A phenylalanine on one helix of the target, the ribonuclease VapC from Verrucomicrobiota, was the landmark of this site: all three CDRs of the starting nanobody reached it.

Target sequence: MTLIDTSAWIEFFRRKGDPAIKQWVARLISAGEAAYCCPVGFELKVGARPQELSAIETGLSFATRLPVEPAIWDAAADRHRHLKQKGITVPSSDLLIALTAVQFRASLLCRDQHFELIRANTDLPELRIDYR

Starting nanobody: QVQLVESVGGLVQPGDSLRLSCAASGPIDSKYVFAWFRQVPGKEREFVSHIIFSDIAEYADSVEGRFTISRDSAKRTVYLQMNTLAPEDTAAYYCAATGAGRRNLFRAKNYDSWGQGTLVTVSS

Predicted structure:
Amino acid sequence: MTLIDTSAWIEFFRRKGDPAIKQWVARLISAGEAAYCCPVGFELKVGARPQELSAIETGLSFATRLPVEPAIWDAAADRHRHLKQKGITVPSSDLLIALTAVQFRASLLCRDQHFELIRANTDLPELRIDYR
Amino acid sequence: QVQLVESVGGLVQPGDSLRLSCAASGPIDSKYVFAWFRQVPGKEREFVSHIIFSDIAEYADSVEGRFTISRDSAKRTVYLQMNTLAPEDTAAYYCAATGAGRRNLFRAKNYDSWGQGTLVTVSS
């Protein structure tokens, strides 16, 4: 199972998105291995133009929706504070996404380098990152 | 409930082309996946191709490059263009459909609606 980040979903939905990401996401959907978490769904819908909402909802309906469990919120807050003390800033949603991927033993498909920073600086070696 | 009706197949020579169509009736939306499977007597139905989002297709290795699946949403029709046909392509061809969900779409068991099948024979 692969948790697909917002950045990769955007490339999949864009008409002129990265062809490699489009193919990778399509194969995950076809195999029944595509997932997203609630923060990703929120970001996609908030950022969508009205004419894009139907396509996004249809695409996400082929993927497993993963909840961000209550304990993940606390763990994300602790790790955000730790990163801040090191002078590292990442979006709070990226911590929720990364920890959810680890909890569900999912690989994370993304284009954002923030996830590598999270893995390297919060002792999260079990986070498997597929990107580009 | 979606209902599927395949076009008439045929008898063709090796190297010939044939186009199958599948007319769908009932409530169809962008969530539906359409597929072609084929079956040789005494064997399980095997995956040939499927199409999602009207333009994203997957193919079995044995047909990739020779077969093309397409969908015309206005006519509610799915097509299978079969080029460079060989005797090993001889089978009953089935149109299939399923709604959205987390499923392995390469597996026949995950499709809810089926056509009656149409015979394609590739001979000498």

That residue was target F62, and the site also took in target F12 and the helix ending at S30 and A31. Numbering runs sequentially along each chain, without an antibody scheme. Every structure and binding outcome here was computed, and nothing was measured.

## Step 1: I56F

If I had to sum up the prediction for I56F in a word, it'd be neutral. In CDR2, the isoleucine rested against target F12. The larger phenylalanine kept that contact and reached target K22 and A26 too, but covering more surface brought no clear benefit, so I56 stayed.

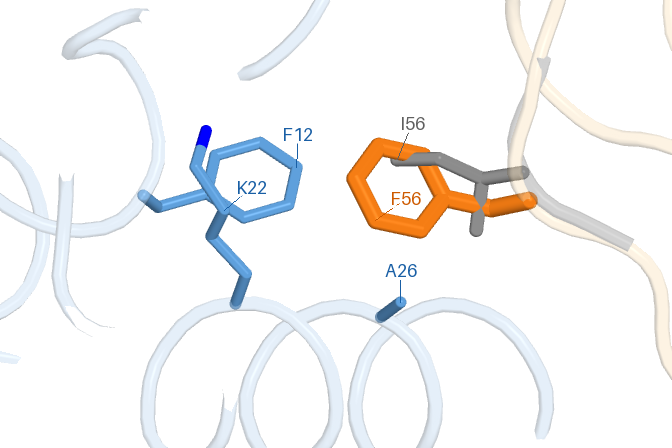
I56F beside target F12, K22 and A26, with the old side chain gray, the new one orange and target residues blue. Here and below, any dashes link polar atoms that lie close in one sampled model; the text counts only contacts that most of the models share.

## Step 2: T98V

Binding-wise, the T98V variant was predicted to be improved. Neither side chain at this CDR3 position held a lasting contact with the target, although binder I56 gained one with target A26. Swapping a hydroxyl for a methyl may have helped seat the base of the loop, an indirect effect the contacts can't confirm. This became the incumbent.

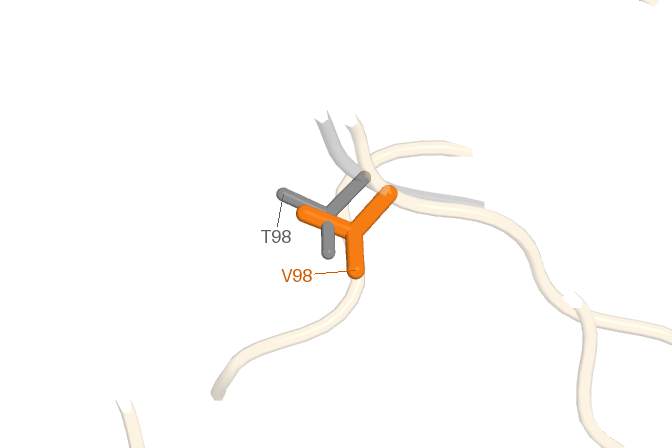
T98V, with no target residue near enough to draw.

## Step 3: R102K

Here's the takeaway for R102K: predicted binding held steady. The CDR3 arginine lay against target T64 and hydrogen-bonded to it. Lysine kept the bond and leaned on target G32 instead, suggesting that either long, positively charged donor could serve. The incumbent kept R102.

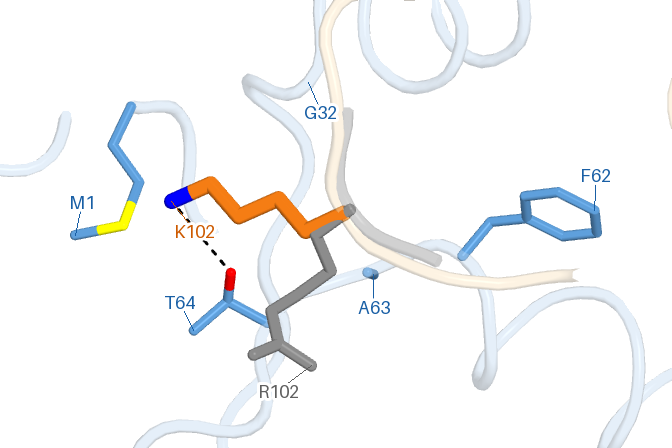
R102K among target M1, G32, F62, A63 and T64.

## Step 4: F53Y

In a word, the forecast for F53Y was worse, and by a wide margin. The CDR2 phenylalanine nestled among target F12, T58, G59 and F62, whereas the tyrosine variant could not be placed reliably on the target. My reading is that this largely nonpolar pocket had neither room nor a partner for the added hydroxyl. F53 stayed.

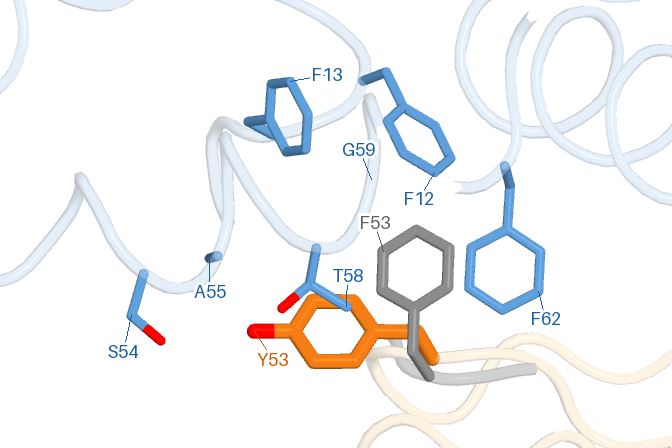
F53Y laid onto the earlier design's pose, with target residues including F12, T58, G59 and F62.

## Step 5: H50Q

As for predicted binding, H50Q was severely impaired. Glutamine preserved the CDR2 histidine's hydrogen bond to target S30 but not its packing there. Binder A100 and R102 let go of target F62 and T64 respectively, while binder K31 picked up target S54 and binder F53 reached target F13. The flat imidazole may have provided a fit that hydrogen bonding alone couldn't replace. The mutation was dropped.

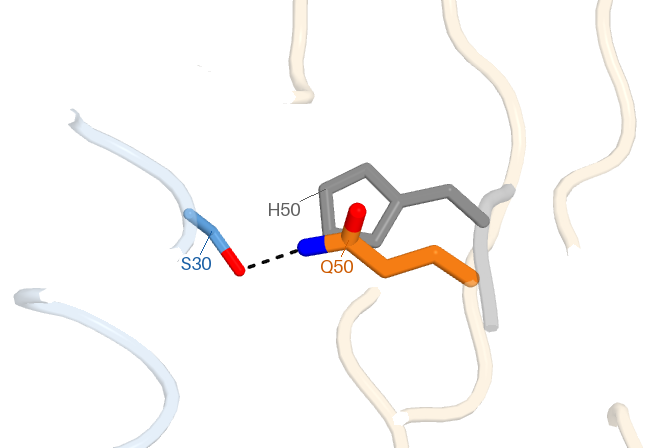
H50Q next to target S30.

## Step 6: S30T

The takeaway for S30T on the binder was that expected binding hardly moved. This CDR1 serine only grazed target T58, and threonine did the same. An extra methyl at the rim apparently had little to act on, and the incumbent stood.

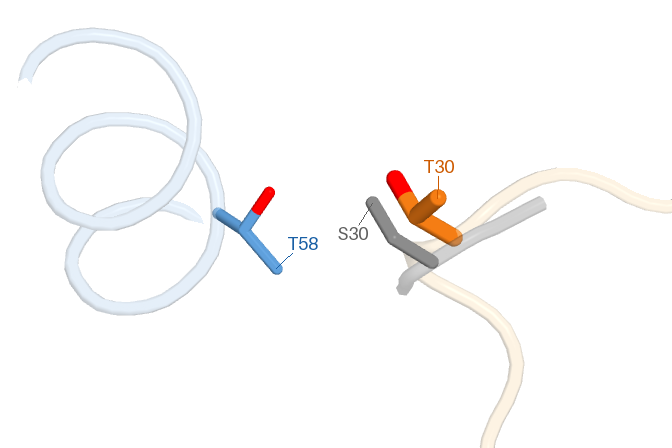
Binder S30T near target T58.

## Step 7: L105P

Summed up briefly, L105P was predicted to be far worse. The CDR3 leucine sat against target S30, and their backbones shared a hydrogen bond. With proline, no trustworthy binding arrangement emerged. Proline lacks an amide hydrogen and restricts the backbone, so it plausibly disrupted that pairing while also removing the leucine's packing. L105 was retained.

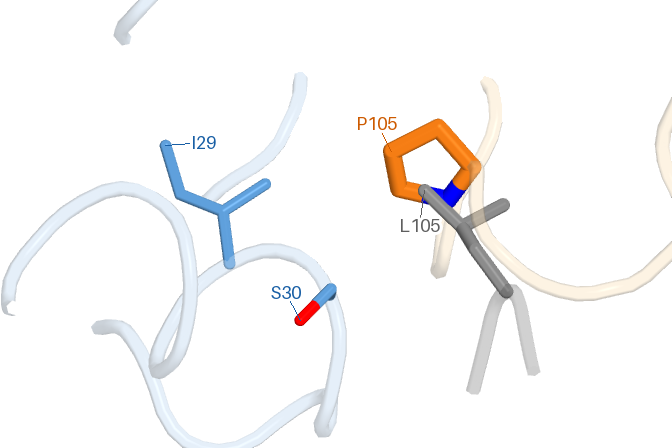
L105P beside target I29 and S30.

## Step 8: F53G

Binding-wise, F53G was modelled as impaired. Glycine gave up the ring's contacts with target F12, T58, G59 and F62, and the nanobody shifted. Binder Y32 moved onto target T58, G59 and F62, but binder K31, A100 and R102 each lost an interaction. The substitute aromatic seemed to compensate only partly for the vacated pocket, and the incumbent was unchanged.

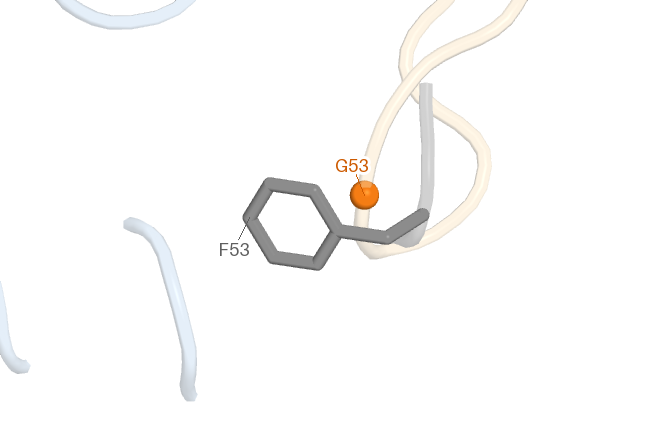
F53G with the old binder laid onto the new pose and no target residue close enough to show.

## Step 9: S54D

For binder S54D, the message was that computed binding deteriorated. The CDR2 serine just brushed target F12, while aspartate had no consistent partner. Binder D55 gained a salt bridge to target K22, binder I56 traded target F12 for K22, and binder E58 bonded to target S30. Meanwhile, CDR3 lost contacts at target F62 and T64. A charge beside the aromatic patch may have pulled CDR2 out of position. S54 stayed.

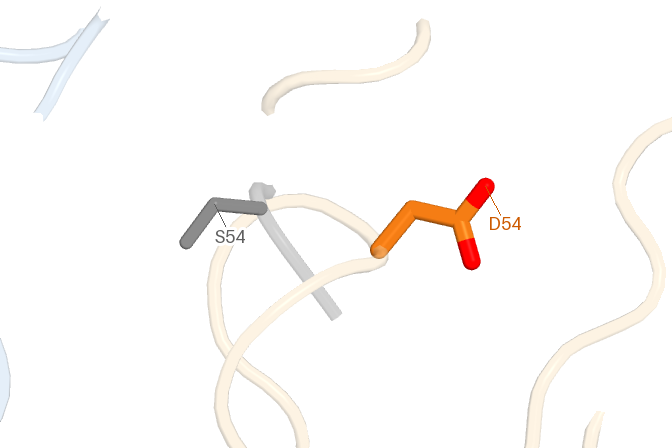
S54D with the old binder laid onto the new pose and no target residue within drawing range.

## Step 10: F53W

My one-word summary of the F53W prediction would be worse. Tryptophan kept all of phenylalanine's partners and added target I29, while binder I56 and E58 gained contacts with target K22 and Q23 respectively. However, the backbone hydrogen bond between binder R103 and target G32 disappeared. The bigger ring probably fitted only by nudging the rest of the interface, and it wasn't carried forward.

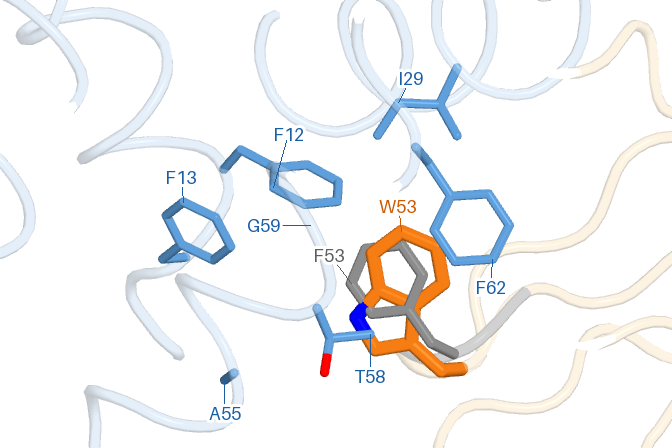
F53W among target residues including F12, I29, T58, G59 and F62.

## Step 11: N104M

In binding terms, N104M was predicted to be badly impaired. The CDR3 asparagine had rested on target A31, and the methionine variant gave no dependable pose to inspect. A short polar side chain may have supported the loop's turn in a way a long greasy one couldn't, though that is conjecture. N104 remained.

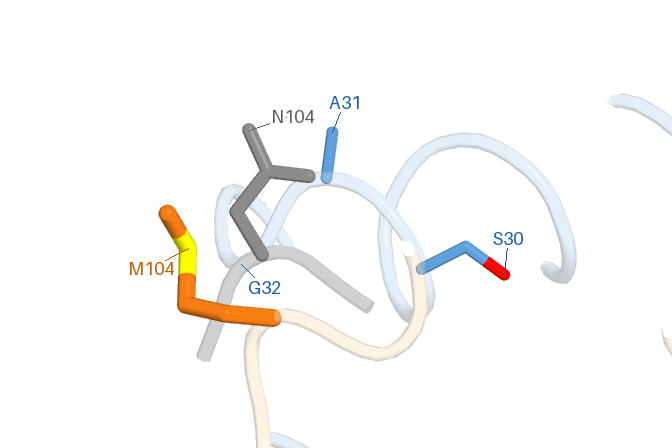
N104M near target S30, A31 and G32.

## Step 12: H50G

Here's the upshot of H50G: predicted binding weakened. Removing the side chain erased both its hydrogen bond and its packing with target S30. Binder E58 took up both roles, perhaps cushioning the loss, but binder R103 lost its backbone bond to target G32. The histidine was kept.

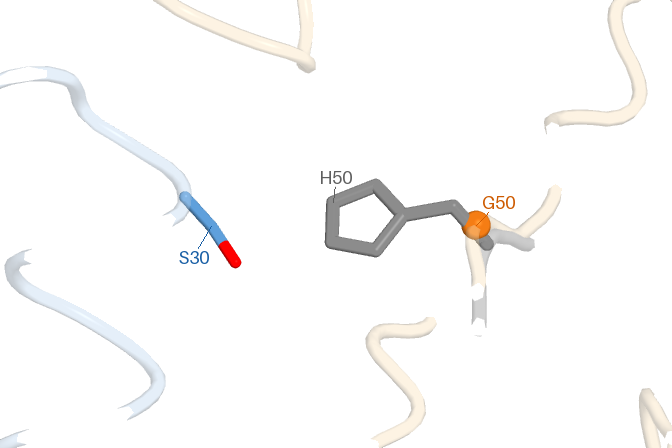
H50G beside target S30.

## Step 13: G101N

If one word had to cover the G101N prediction, it'd be better. Like glycine, asparagine at this CDR3 position only skimmed target S61 and F62. Its neighbours changed more: binder R102 and L105 both settled against target F62, although the hydrogen bonds to target T64 and G32 went, as did binder I56's contact with target A26. Replacing a flexible glycine may have favored a loop shape that wrapped the target's ring more closely. The incumbent now carried T98V and G101N.

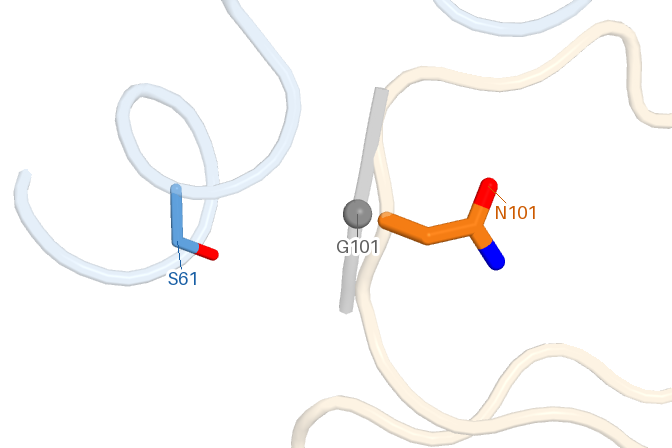
G101N next to target S61.

## Step 14: H50N

Binding-wise, H50N came out impaired in the prediction. Asparagine still hydrogen-bonded to target S30 but no longer pressed against it, and binder F53 and L105 both lost touch with target F62. Together with glutamine and glycine, this suggested that histidine's ring shape mattered beyond its hydrogen bond. H50 stayed.

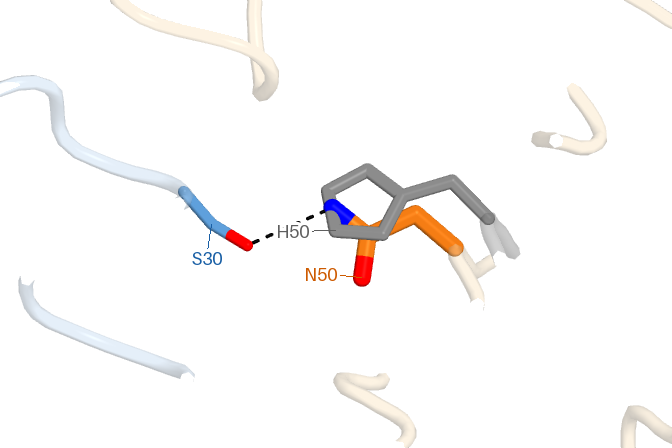
H50N alongside target S30.

## Step 15: E58F

The takeaway for E58F was that predicted binding improved. The CDR2 glutamate had engaged target R27 through a salt bridge, packing and a hydrogen bond to its backbone. Phenylalanine instead lay along target Q23, A26, R27 and S30. Binder I52 gained target F62 and binder I56 moved from target F12 to A26, while binder H50 and L105 shed some packing. Covering the helix face was probably worth more than a charge pair competing with water. E58F joined the incumbent.

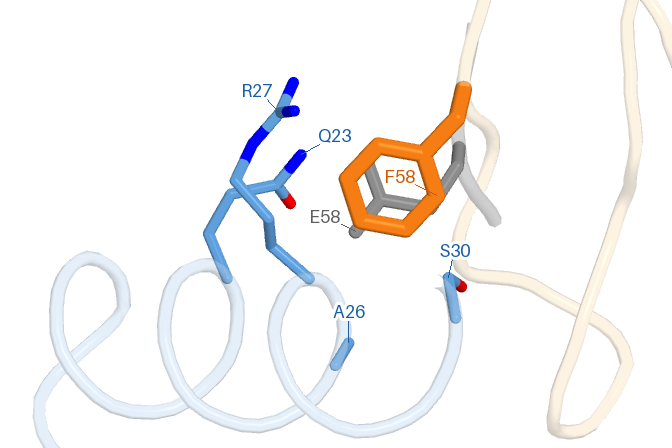
E58F with target Q23, A26, R27 and S30.

## Step 16: R103G

In a word, R103G was computed to be neutral. By now this CDR3 arginine made only glancing contact with target I29 through G32, as did glycine. Small packing gains and losses elsewhere seemed to cancel, suggesting that the long side chain contributed little. The incumbent kept R103.

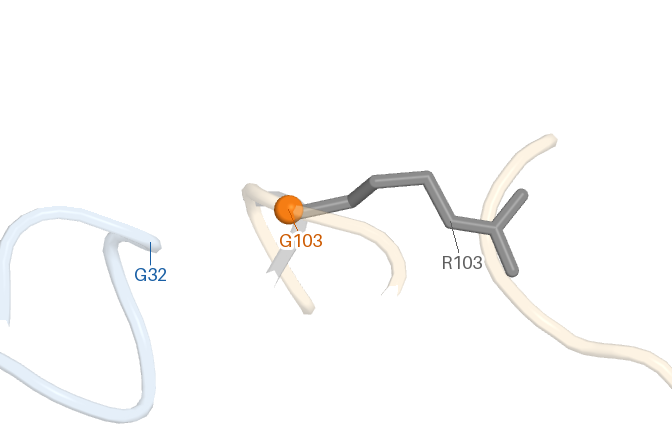
R103G near target G32.

## The resulting design

The best design combined T98V, G101N and E58F. It was predicted to bind far better than the starting nanobody, with a confidently modelled interface.

Final sequence: QVQLVESVGGLVQPGDSLRLSCAASGPIDSKYVFAWFRQVPGKEREFVSHIIFSDIAFYADSVEGRFTISRDSAKRTVYLQMNTLAPEDTAAYYCAAVGANRRNLFRAKNYDSWGQGTLVTVSS

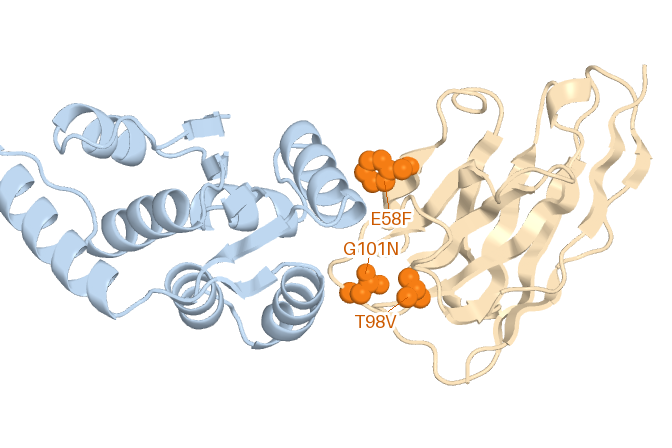
The whole final complex, with the target pale blue, the binder pale orange and the side chains from T98V, G101N and E58F as orange spheres.

## What this target wants

The predictions favored closely fitted rings in CDR2. Binder position 53 did best with phenylalanine in the pocket between target F12 and F62, beating tyrosine, tryptophan and glycine. Binder position 50 favored histidine against target S30, even over amides that kept the hydrogen bond. At binder position 58, phenylalanine along the target helix outdid a salt-bridging glutamate.

In CDR3, the favored arrangement had binder N104, L105 and F106 gripping target S30 and A31, with the backbone bond from L105 intact, and a long basic residue at binder position 102 near target T64. Binder V98 and N101 seemed to help indirectly, while the mutations tried at binder positions 30, 56 and 103 made little difference.

The predictions argued against proline at binder position 105, methionine at 104 and aspartate at 54, and against giving up the fit of F53 or H50 for either more bulk or less.